The target was a bacterial DinB-like domain-containing protein.

Target sequence: MQETAERLRQLINSQIGTLKLVSEAEASVKPSPQKWSKKEILGHLIDSATNNQTKFVKTMETGGQDLPGYHQDEWVELQAYQKANWLQLIDLWRAINLHLAHLIENTPESTLQNTLTIENAGPFTLEFIMKDYIEHTKHHLLQILPDAGLTSTFKMVY

Starting minibinder: MTLEDLPEEIQELHYALEAAESAEEARELLIQMKDYMKKYRAQPSSEEFALEMQILEAFARRYGLDPDSPEFDPYSYL

Computed backbone of the complex, before any changes:
């Protein structure tokens, strides 16, 4: 898992400078009442980090668990990310994801094949969900930074 | 990689989406496609999943739906 932890660190550290170039005003723009601002998208990634930290540790303890999801839209609203300071959100996002990289790097190899089901998704192995977490992070970072070079190299068919 | 390389369930939903007669019908089919993709997320290769995502997003746009809407997000378990 050391390579996976390094992928997450590289993703986080490579995007900090670009995120900080987004102004407080730009980060606060909601494209419509139904669409998240950049603050809210980054806030969702913070919520994903906290929820998945818990799932990773629970799955290290015991395989075969059926773990709850969370109400992502309701959480973004209750967290009031739209009213938060942009640079403070970046700092929190960086800090919690660097801790997740530490967690991934130090995951006991004997637990990597432990499984979890999240609502109706899965079963996943711990190893798979840790790697998939990085892909989810990239997916949402592209919504904040469409020119970040995180775009898939796969041919557009549609 | 083409549609024929994807699971039969995704192929059937693609054909149903081509035949959909309203945005409401398309929305229901896209939710079914998202639910299948979420449930079986561990099965496809990265290339296969990227194509599934392209299909989902393209049909959402075709019917005037928001491809970034949470109801179409197969990552909602994360």
């Amino acid at each position: 898992m050391q390579e996976t932890a390094e992928r997450l660190r590289q993703l986080i550290n490579s995007q900090i400078g670009t995120l900080k170039l987004v102004s407080e005003a730009e980060a606060s723009v909601k494209p419509s009442p139904q669409k998240w601002s950049k603050k809210e998208i980054l806030g969702h990634l913070i919520d994903s980090a906290t929820n998945n930290q818990t799932k990773f540790v629970k799955t290290m303890e015991t395989g075969g668990q059926d773990l709850p999801g969370y109400h992502q839209d309701e959480w973004v609203e209750l967290q009031a990310y739209q009213k938060a300071n942009w640079l403070q959100l970046i700092d929190l996002w960086r800090a919690i994801n660097l801790h997740l990289a530490h967690l991934i790097e130090n995951t006991p190899e004997s637990t990597l094949q432990n499984t979890l089901t999240i609502e109706n998704a899965g079963p996943f192995t711990l190893e798979f969900i840790m790697k998939d977490y990085i892909e989810h992070t990239k997916h949402h970072l592209l919504q904040i930074l469409p020119d970040a070079g995180l775009t898939s190299t796969f041919k557009m068919v549609y | 990689m083409t549609l024929e390389d994807l699971p039969e369930e995704i192929q059937e939903l693609h054909y149903a989406l081509e035949a959909a007669e309203s945005a409401e019908e398309a929305r229901e089919l896209l939710i079914q496609m998202k639910d299948y993709m979420k449930k079986y997320r561990a099965q496809p290769s990265s290339e296969e999943f990227a194509l599934e995502m392209q299909i989902l997003e393209a049909f959402a746009r075709r019917y005037g739906l928001d491809p970034d809407s949470p109801e179409f997000d197969p990552y909602s378990y994360l």

Every structure here, and every judgement of whether binding rose, fell or held, came from computation rather than measurement.

## Step 1: K39R

The binder's Lys39, in helix 2, only grazed the target's Asn120, Ala121 and Gly122. With arginine there, predicted affinity fell, and the starting design remained the baseline. The variant could not be placed reliably, so its contacts offered no explanation.

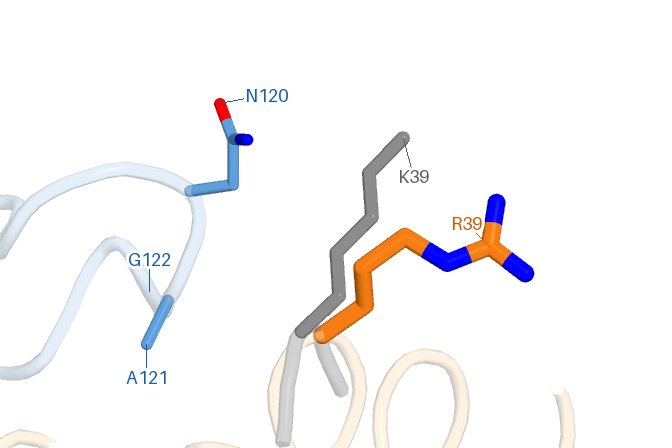
K39R overlaid on the earlier pose near Asn120, Ala121 and Gly122, with the old side chain gray, the new one orange and target residues blue. Each close-up shows one of several predicted models, with close polar atoms joined by dashes; the text counts only contacts that most of the models share.

## Step 2: P44S

Pro44 sat in the binder's loop between helices 2 and 3, without lasting target contact. Serine gave a predicted gain and joined the baseline. It made no stable contact either, and binder Ala42 lost target Phe128. A more flexible loop may have helped the helices settle.

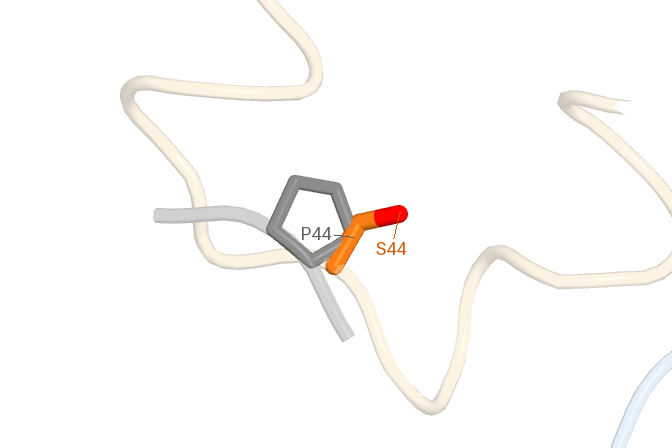
P44S, with no target residue near enough to draw.

## Step 3: Y75F/Y77F

In the binder's tail, Tyr75 lay against target His136 and His139, while Tyr77 nestled among Ile118, Ala121, Phe124 and Ile129 and hydrogen-bonded to Asp132. Removing both hydroxyls made a poorer predicted binder.

Both rings kept their neighbors, and Phe75 added target Phe154, but the Asp132 bond vanished and helix 3 lost some packing. That bond was a plausible cause, though neither substitution was tested alone.

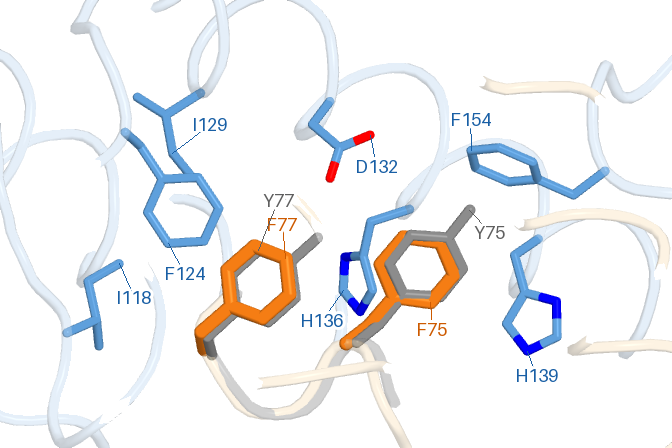
Y75F/Y77F with target Phe124, Asp132, His136, His139 and Phe154.

## Step 4: A42L/E47I

Ala42 in binder helix 2 touched target Phe124, and Glu47 in helix 3 touched target Phe154. Predicted affinity dropped sharply with this pair, and no dependable pose emerged. Leucine may have been too bulky for the alanine's space, but the isoleucine could also have contributed.

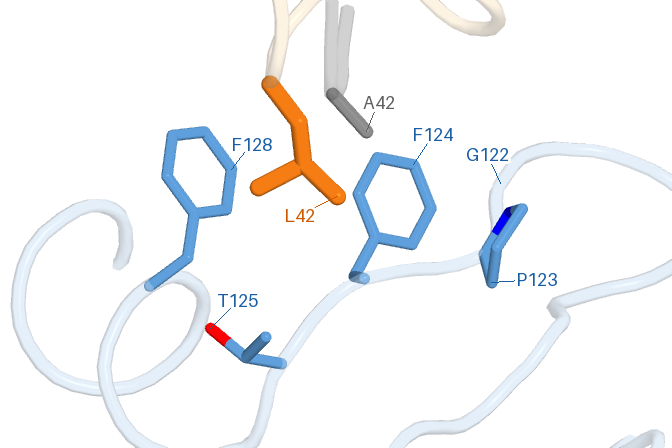
A42L beside target Gly122, Phe124 and Phe128.

## Step 5: Y77P

Proline replaced the binder's Tyr77, which linked the target's hydrophobic patch around Phe124 to Asp132. The predicted loss was large, and the binding pose became uncertain. Proline offers neither an aromatic ring nor a hydroxyl and restricts the backbone, so it probably removed an anchor and distorted the tail.

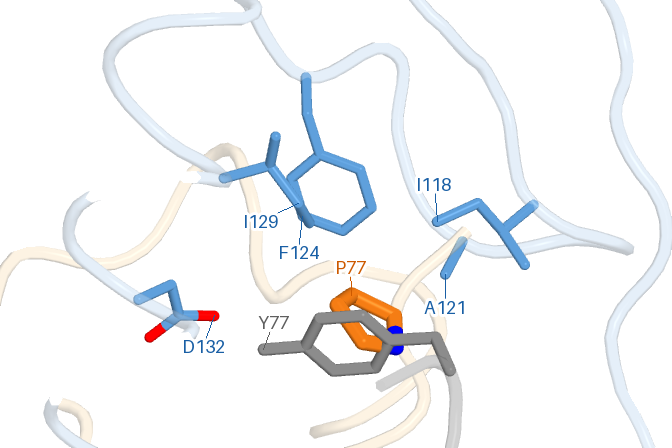
Y77P overlaid on the earlier pose, with target Ile118, Phe124, Ile129 and Asp132.

## Step 6: L78N

The binder's terminal Leu78 rested against target Ile129, Asp132, Tyr133 and His136, its backbone hydrogen-bonding to Ser48, Asn52 and Tyr70. Asparagine was inferior by the score.

It kept the backbone bonds and added a hydrogen bond to Asp132, but gave up Ile129 and Tyr133. New polar contacts apparently could not repay the lost hydrophobic burial.

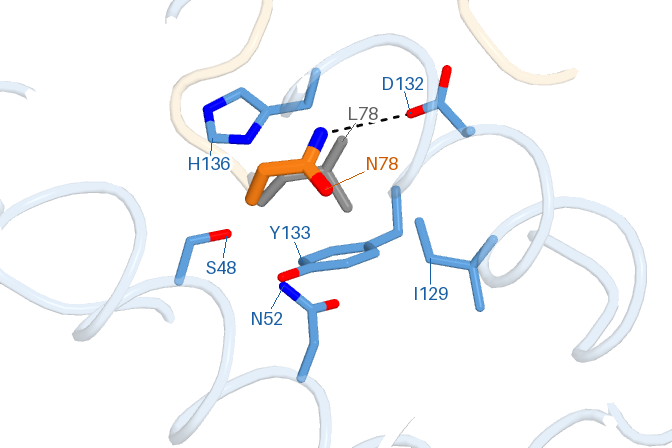
L78N among target Ile129, Asp132, Tyr133 and His136.

## Step 7: K38I/K39R/D68H

In binder helix 2, Lys38 formed a salt bridge with target Glu119 and touched Ala121, while Lys39 skimmed the same target loop. The binder's loop residue Asp68 hydrogen-bonded to target Gln143. Predicted affinity rose, and all three substitutions were carried forward.

Ile38 kept Ala121 without the salt bridge, Arg39 stayed peripheral, and His68 retained the Gln143 bond. Elsewhere, binder Tyr75 gained target Glu135, and binder Asp66 lost its salt bridge to target Lys35. Since K39R alone had been unfavorable, the benefit likely came from the other substitutions or the combination.

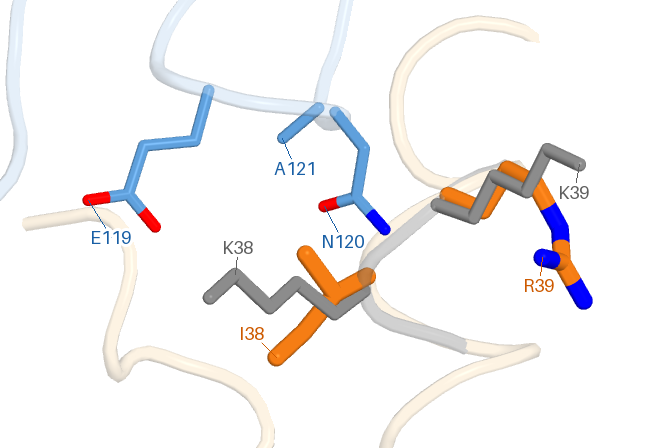
K38I/K39R beside target Glu119, Asn120 and Ala121.

## Step 8: Y75N

The binder's Tyr75 now lay across target Glu135, His136 and His139. Asparagine was predicted to be severely damaging, and left no trustworthy pose. A small amide probably could not replace a broad ring against the histidines.

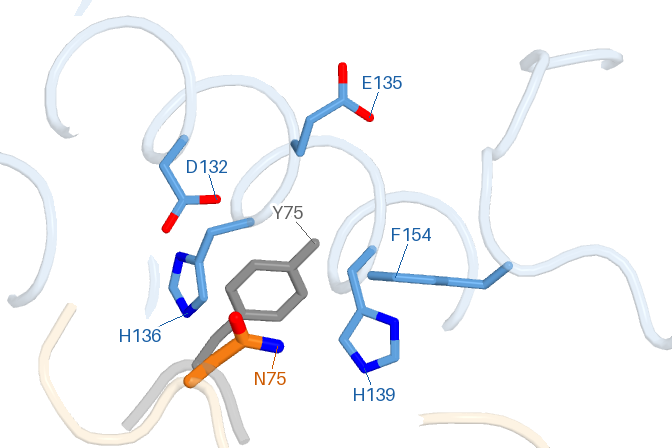
Y75N near target Glu135, His136 and His139.

## Step 9: A42G/Y77F

Binder Ala42 and Tyr77 both touched target Phe124, with the tyrosine also bonding to Asp132. Trimming both produced a much poorer predicted binder.

Gly42 scarcely reached the target, and Phe77 lost Ile118, Ile129 and the Asp132 bond. The pair may have loosened this patch, with glycine also destabilizing helix 2.

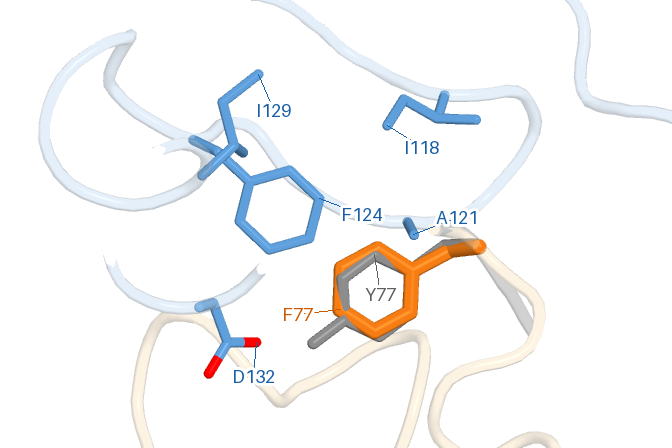
Y77F with target Ile118, Ala121, Phe124, Ile129 and Asp132.

## Step 10: Y77F/L78Q

The binder's Tyr77 and Leu78 shared target Ile129 and Asp132 as partners. Replacing both brought a steep predicted loss.

Phe77 kept its packing but lost the Asp132 bond, while Gln78 hydrogen-bonded to target Asn52 and Asp132 and retained most of leucine's neighbors. As in step 6, the new bonds may not have covered the cost of stripping water from an amide, although the missing hydroxyl confounded the comparison.

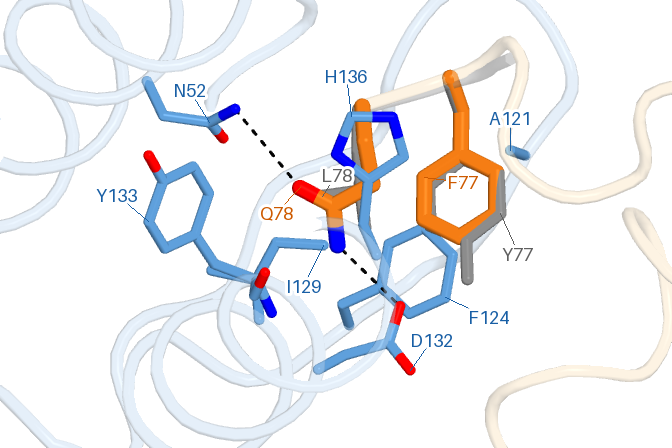
Y77F/L78Q with target Asn52, Phe124, Ile129 and Asp132.

## Step 11: Q32R

Gln32, in binder helix 2, had no persistent target partner. Arginine was predicted to be tolerated, with essentially no change, and was not adopted. It also stayed clear of the target, which probably explained the indifference.

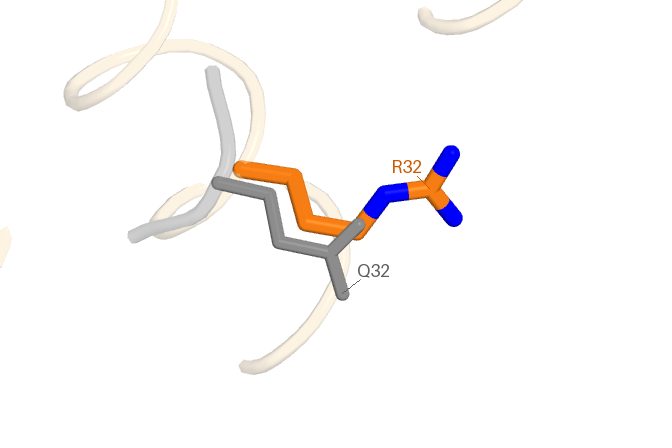
Q32R, with no target residue within drawing range.

## Step 12: I31L/M53L

The binder's Ile31 lay off the interface in helix 2, while Met53 in helix 3 touched target His139. The double leucine variant was superior by the score and became the baseline.

Leu31 remained out of steady contact, Leu53 kept His139, and binder Ala42 gained target Gly122. Better packing within the binder was possible, but the contacts did not reveal which substitution mattered.

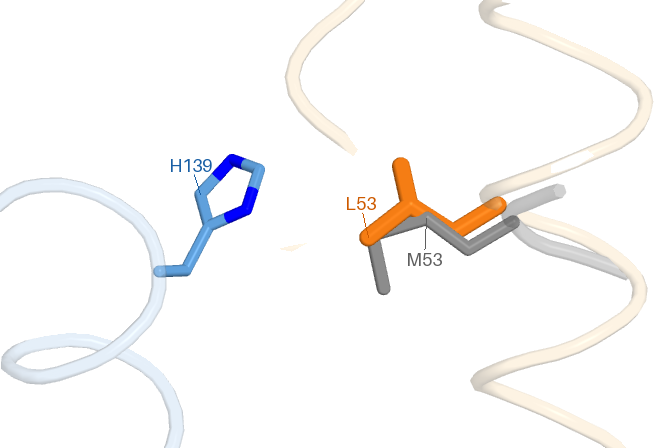
M53L beside target His139.

## Step 13: H14M/D66R

His14 in binder helix 1 leaned on and hydrogen-bonded to target Tyr158, and the binder's loop residue Asp66 touched target Lys35. Predicted affinity fell a long way.

Arg66 kept Lys35 and bonded to the backbone of target Gln34, but Met14 disengaged, and binder Ser46 and Ala50 lost target Phe154. A looser hold on the target's tail could have been responsible, as could placing arginine beside a lysine.

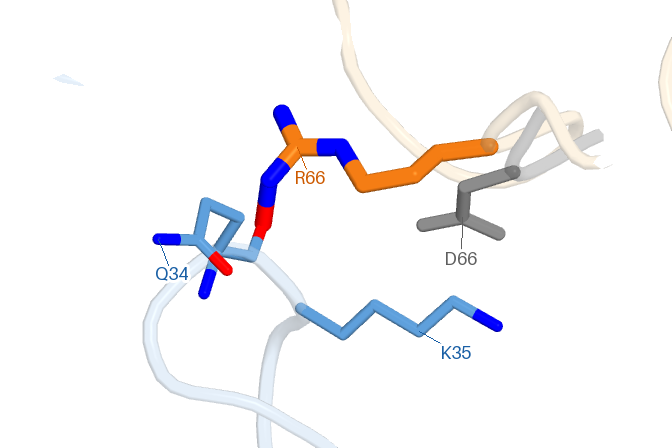
D66R with target Gln34 and Lys35.

## Step 14: Y75T

Threonine replaced the binder's Tyr75, which covered target Glu135, His136 and His139. The result was a large predicted loss.

Thr75 left all three and touched only target Phe154, while the binder's other contacts around that residue shifted. Together with Y75N, this suggested that the site needed a large ring, and that a hydroxyl alone was insufficient.

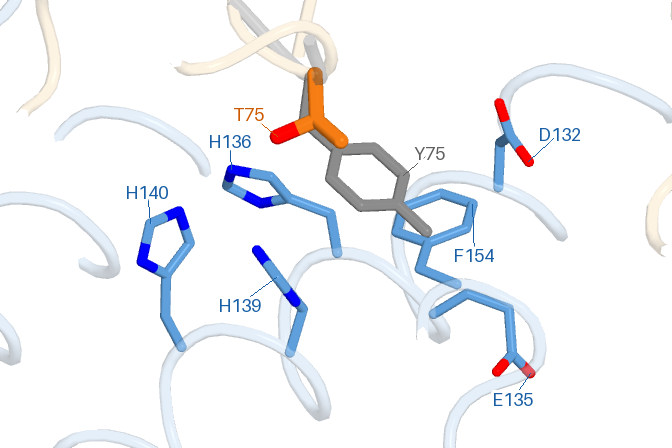
Y75T with target Glu135, His136, His139 and Phe154.

## Step 15: A58I/S76Q

Ala58 in binder helix 3 sat against target Tyr158, and Ser76 in the binder's tail brushed target Gln72. This variant was far inferior by the score.

Gln76 made a backbone hydrogen bond to Gln72, but Ile58 contacted target Met156 instead of Tyr158, and binder Gln54 lost its bond to the Tyr158 backbone. The branched isoleucine may have displaced the target's terminus.

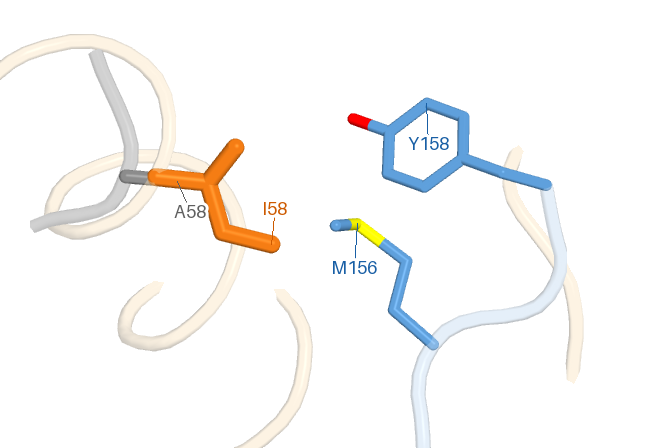
A58I near target Met156 and Tyr158.

## Step 16: E47W/P70I/S76L

Binder Glu47 touched target Phe154, the loop residue Pro70 met target Trp36 and Asp73, and Ser76 lay just within reach of target Gln72. Together the substitutions were predicted to be damaging.

Trp47 added target Met156, Ile70 added Gln72, and the Leu76 backbone bonded to Gln72. However, binder Leu51 lost target Val157, and binder Gln54 lost its bond to target Lys155. The extra bulk seemingly disturbed more useful contacts than it created.

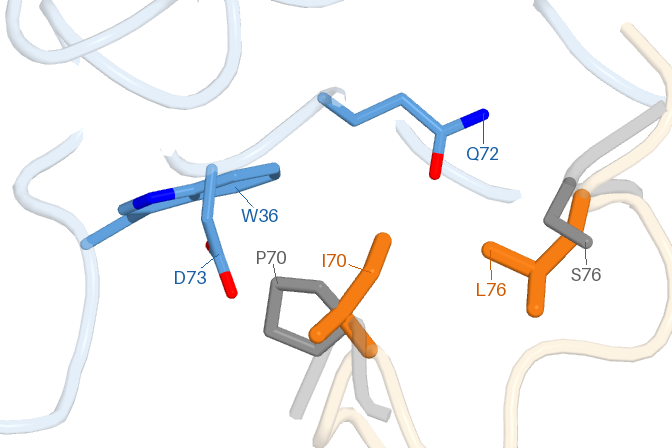
P70I/S76L with target Trp36, Gln72 and Asp73.

## Step 17: I55M/Y75N

Ile55 in binder helix 3 supported target Tyr158, while binder Tyr75 faced target Glu135, His136 and His139. Predicted affinity plunged, and no convincing pose was found. Y75N had done similar harm alone, so little could be inferred about methionine.

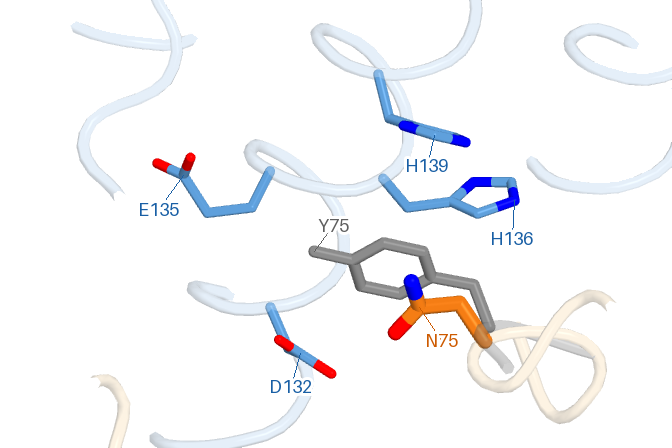
Y75N beside target Asp132, Glu135, His136 and His139.

## Step 18: D73F/L78M

The binder's loop residue Asp73 hydrogen-bonded to target Gln72, and its Leu78 filled the site by target Ile129 and Tyr133. The variant was a far poorer predicted binder, with no reliable placement. Either losing the polar bond or fitting a longer, more flexible terminal side chain could have unsettled the tail.

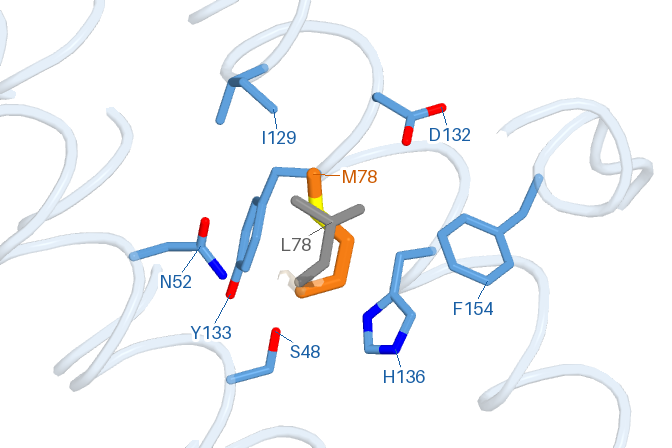
L78M among target Ser48, Asn52, Ile129, Tyr133 and His136.

## What the predictions favored

The best design carried I31L/K38I/K39R/P44S/M53L/D68H. It was a far better predicted binder than the start, with a confidently modelled interface.

Final sequence: MTLEDLPEEIQELHYALEAAESAEEARELLLQMKDYMIRYRAQSSSEEFALELQILEAFARRYGLDPHSPEFDPYSYL

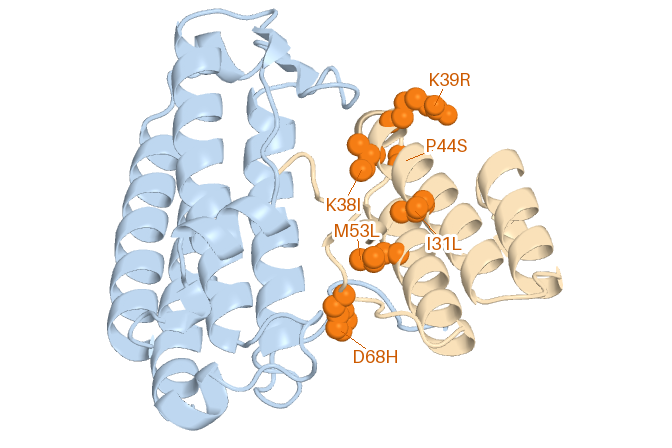
The final complex, with the target pale blue, the binder pale orange and side chains differing from the start as orange spheres.

The predictions favored preserving the binder's tail: an aromatic ring at 75 against target His136 and His139, tyrosine at 77 to reach both the Phe124 patch and Asp132, and leucine at 78 against Ile129 and Tyr133. Small polar residues at 75, proline at 77 and asparagine at 78 were each disfavored alone.

Combined substitutions suggested, less firmly, keeping alanine at binder positions 42 and 58 and preserving the hold on the target's tail. There, binder His14 and Gln54 supplied hydrogen bonds, while Leu51 and Ile55 provided hydrophobic support.

The predicted gains came from substitutions at the margins of the interface or outside it, with these anchors left intact. Adding bulk or hydrogen bonds at the expense of an anchor was consistently disfavored.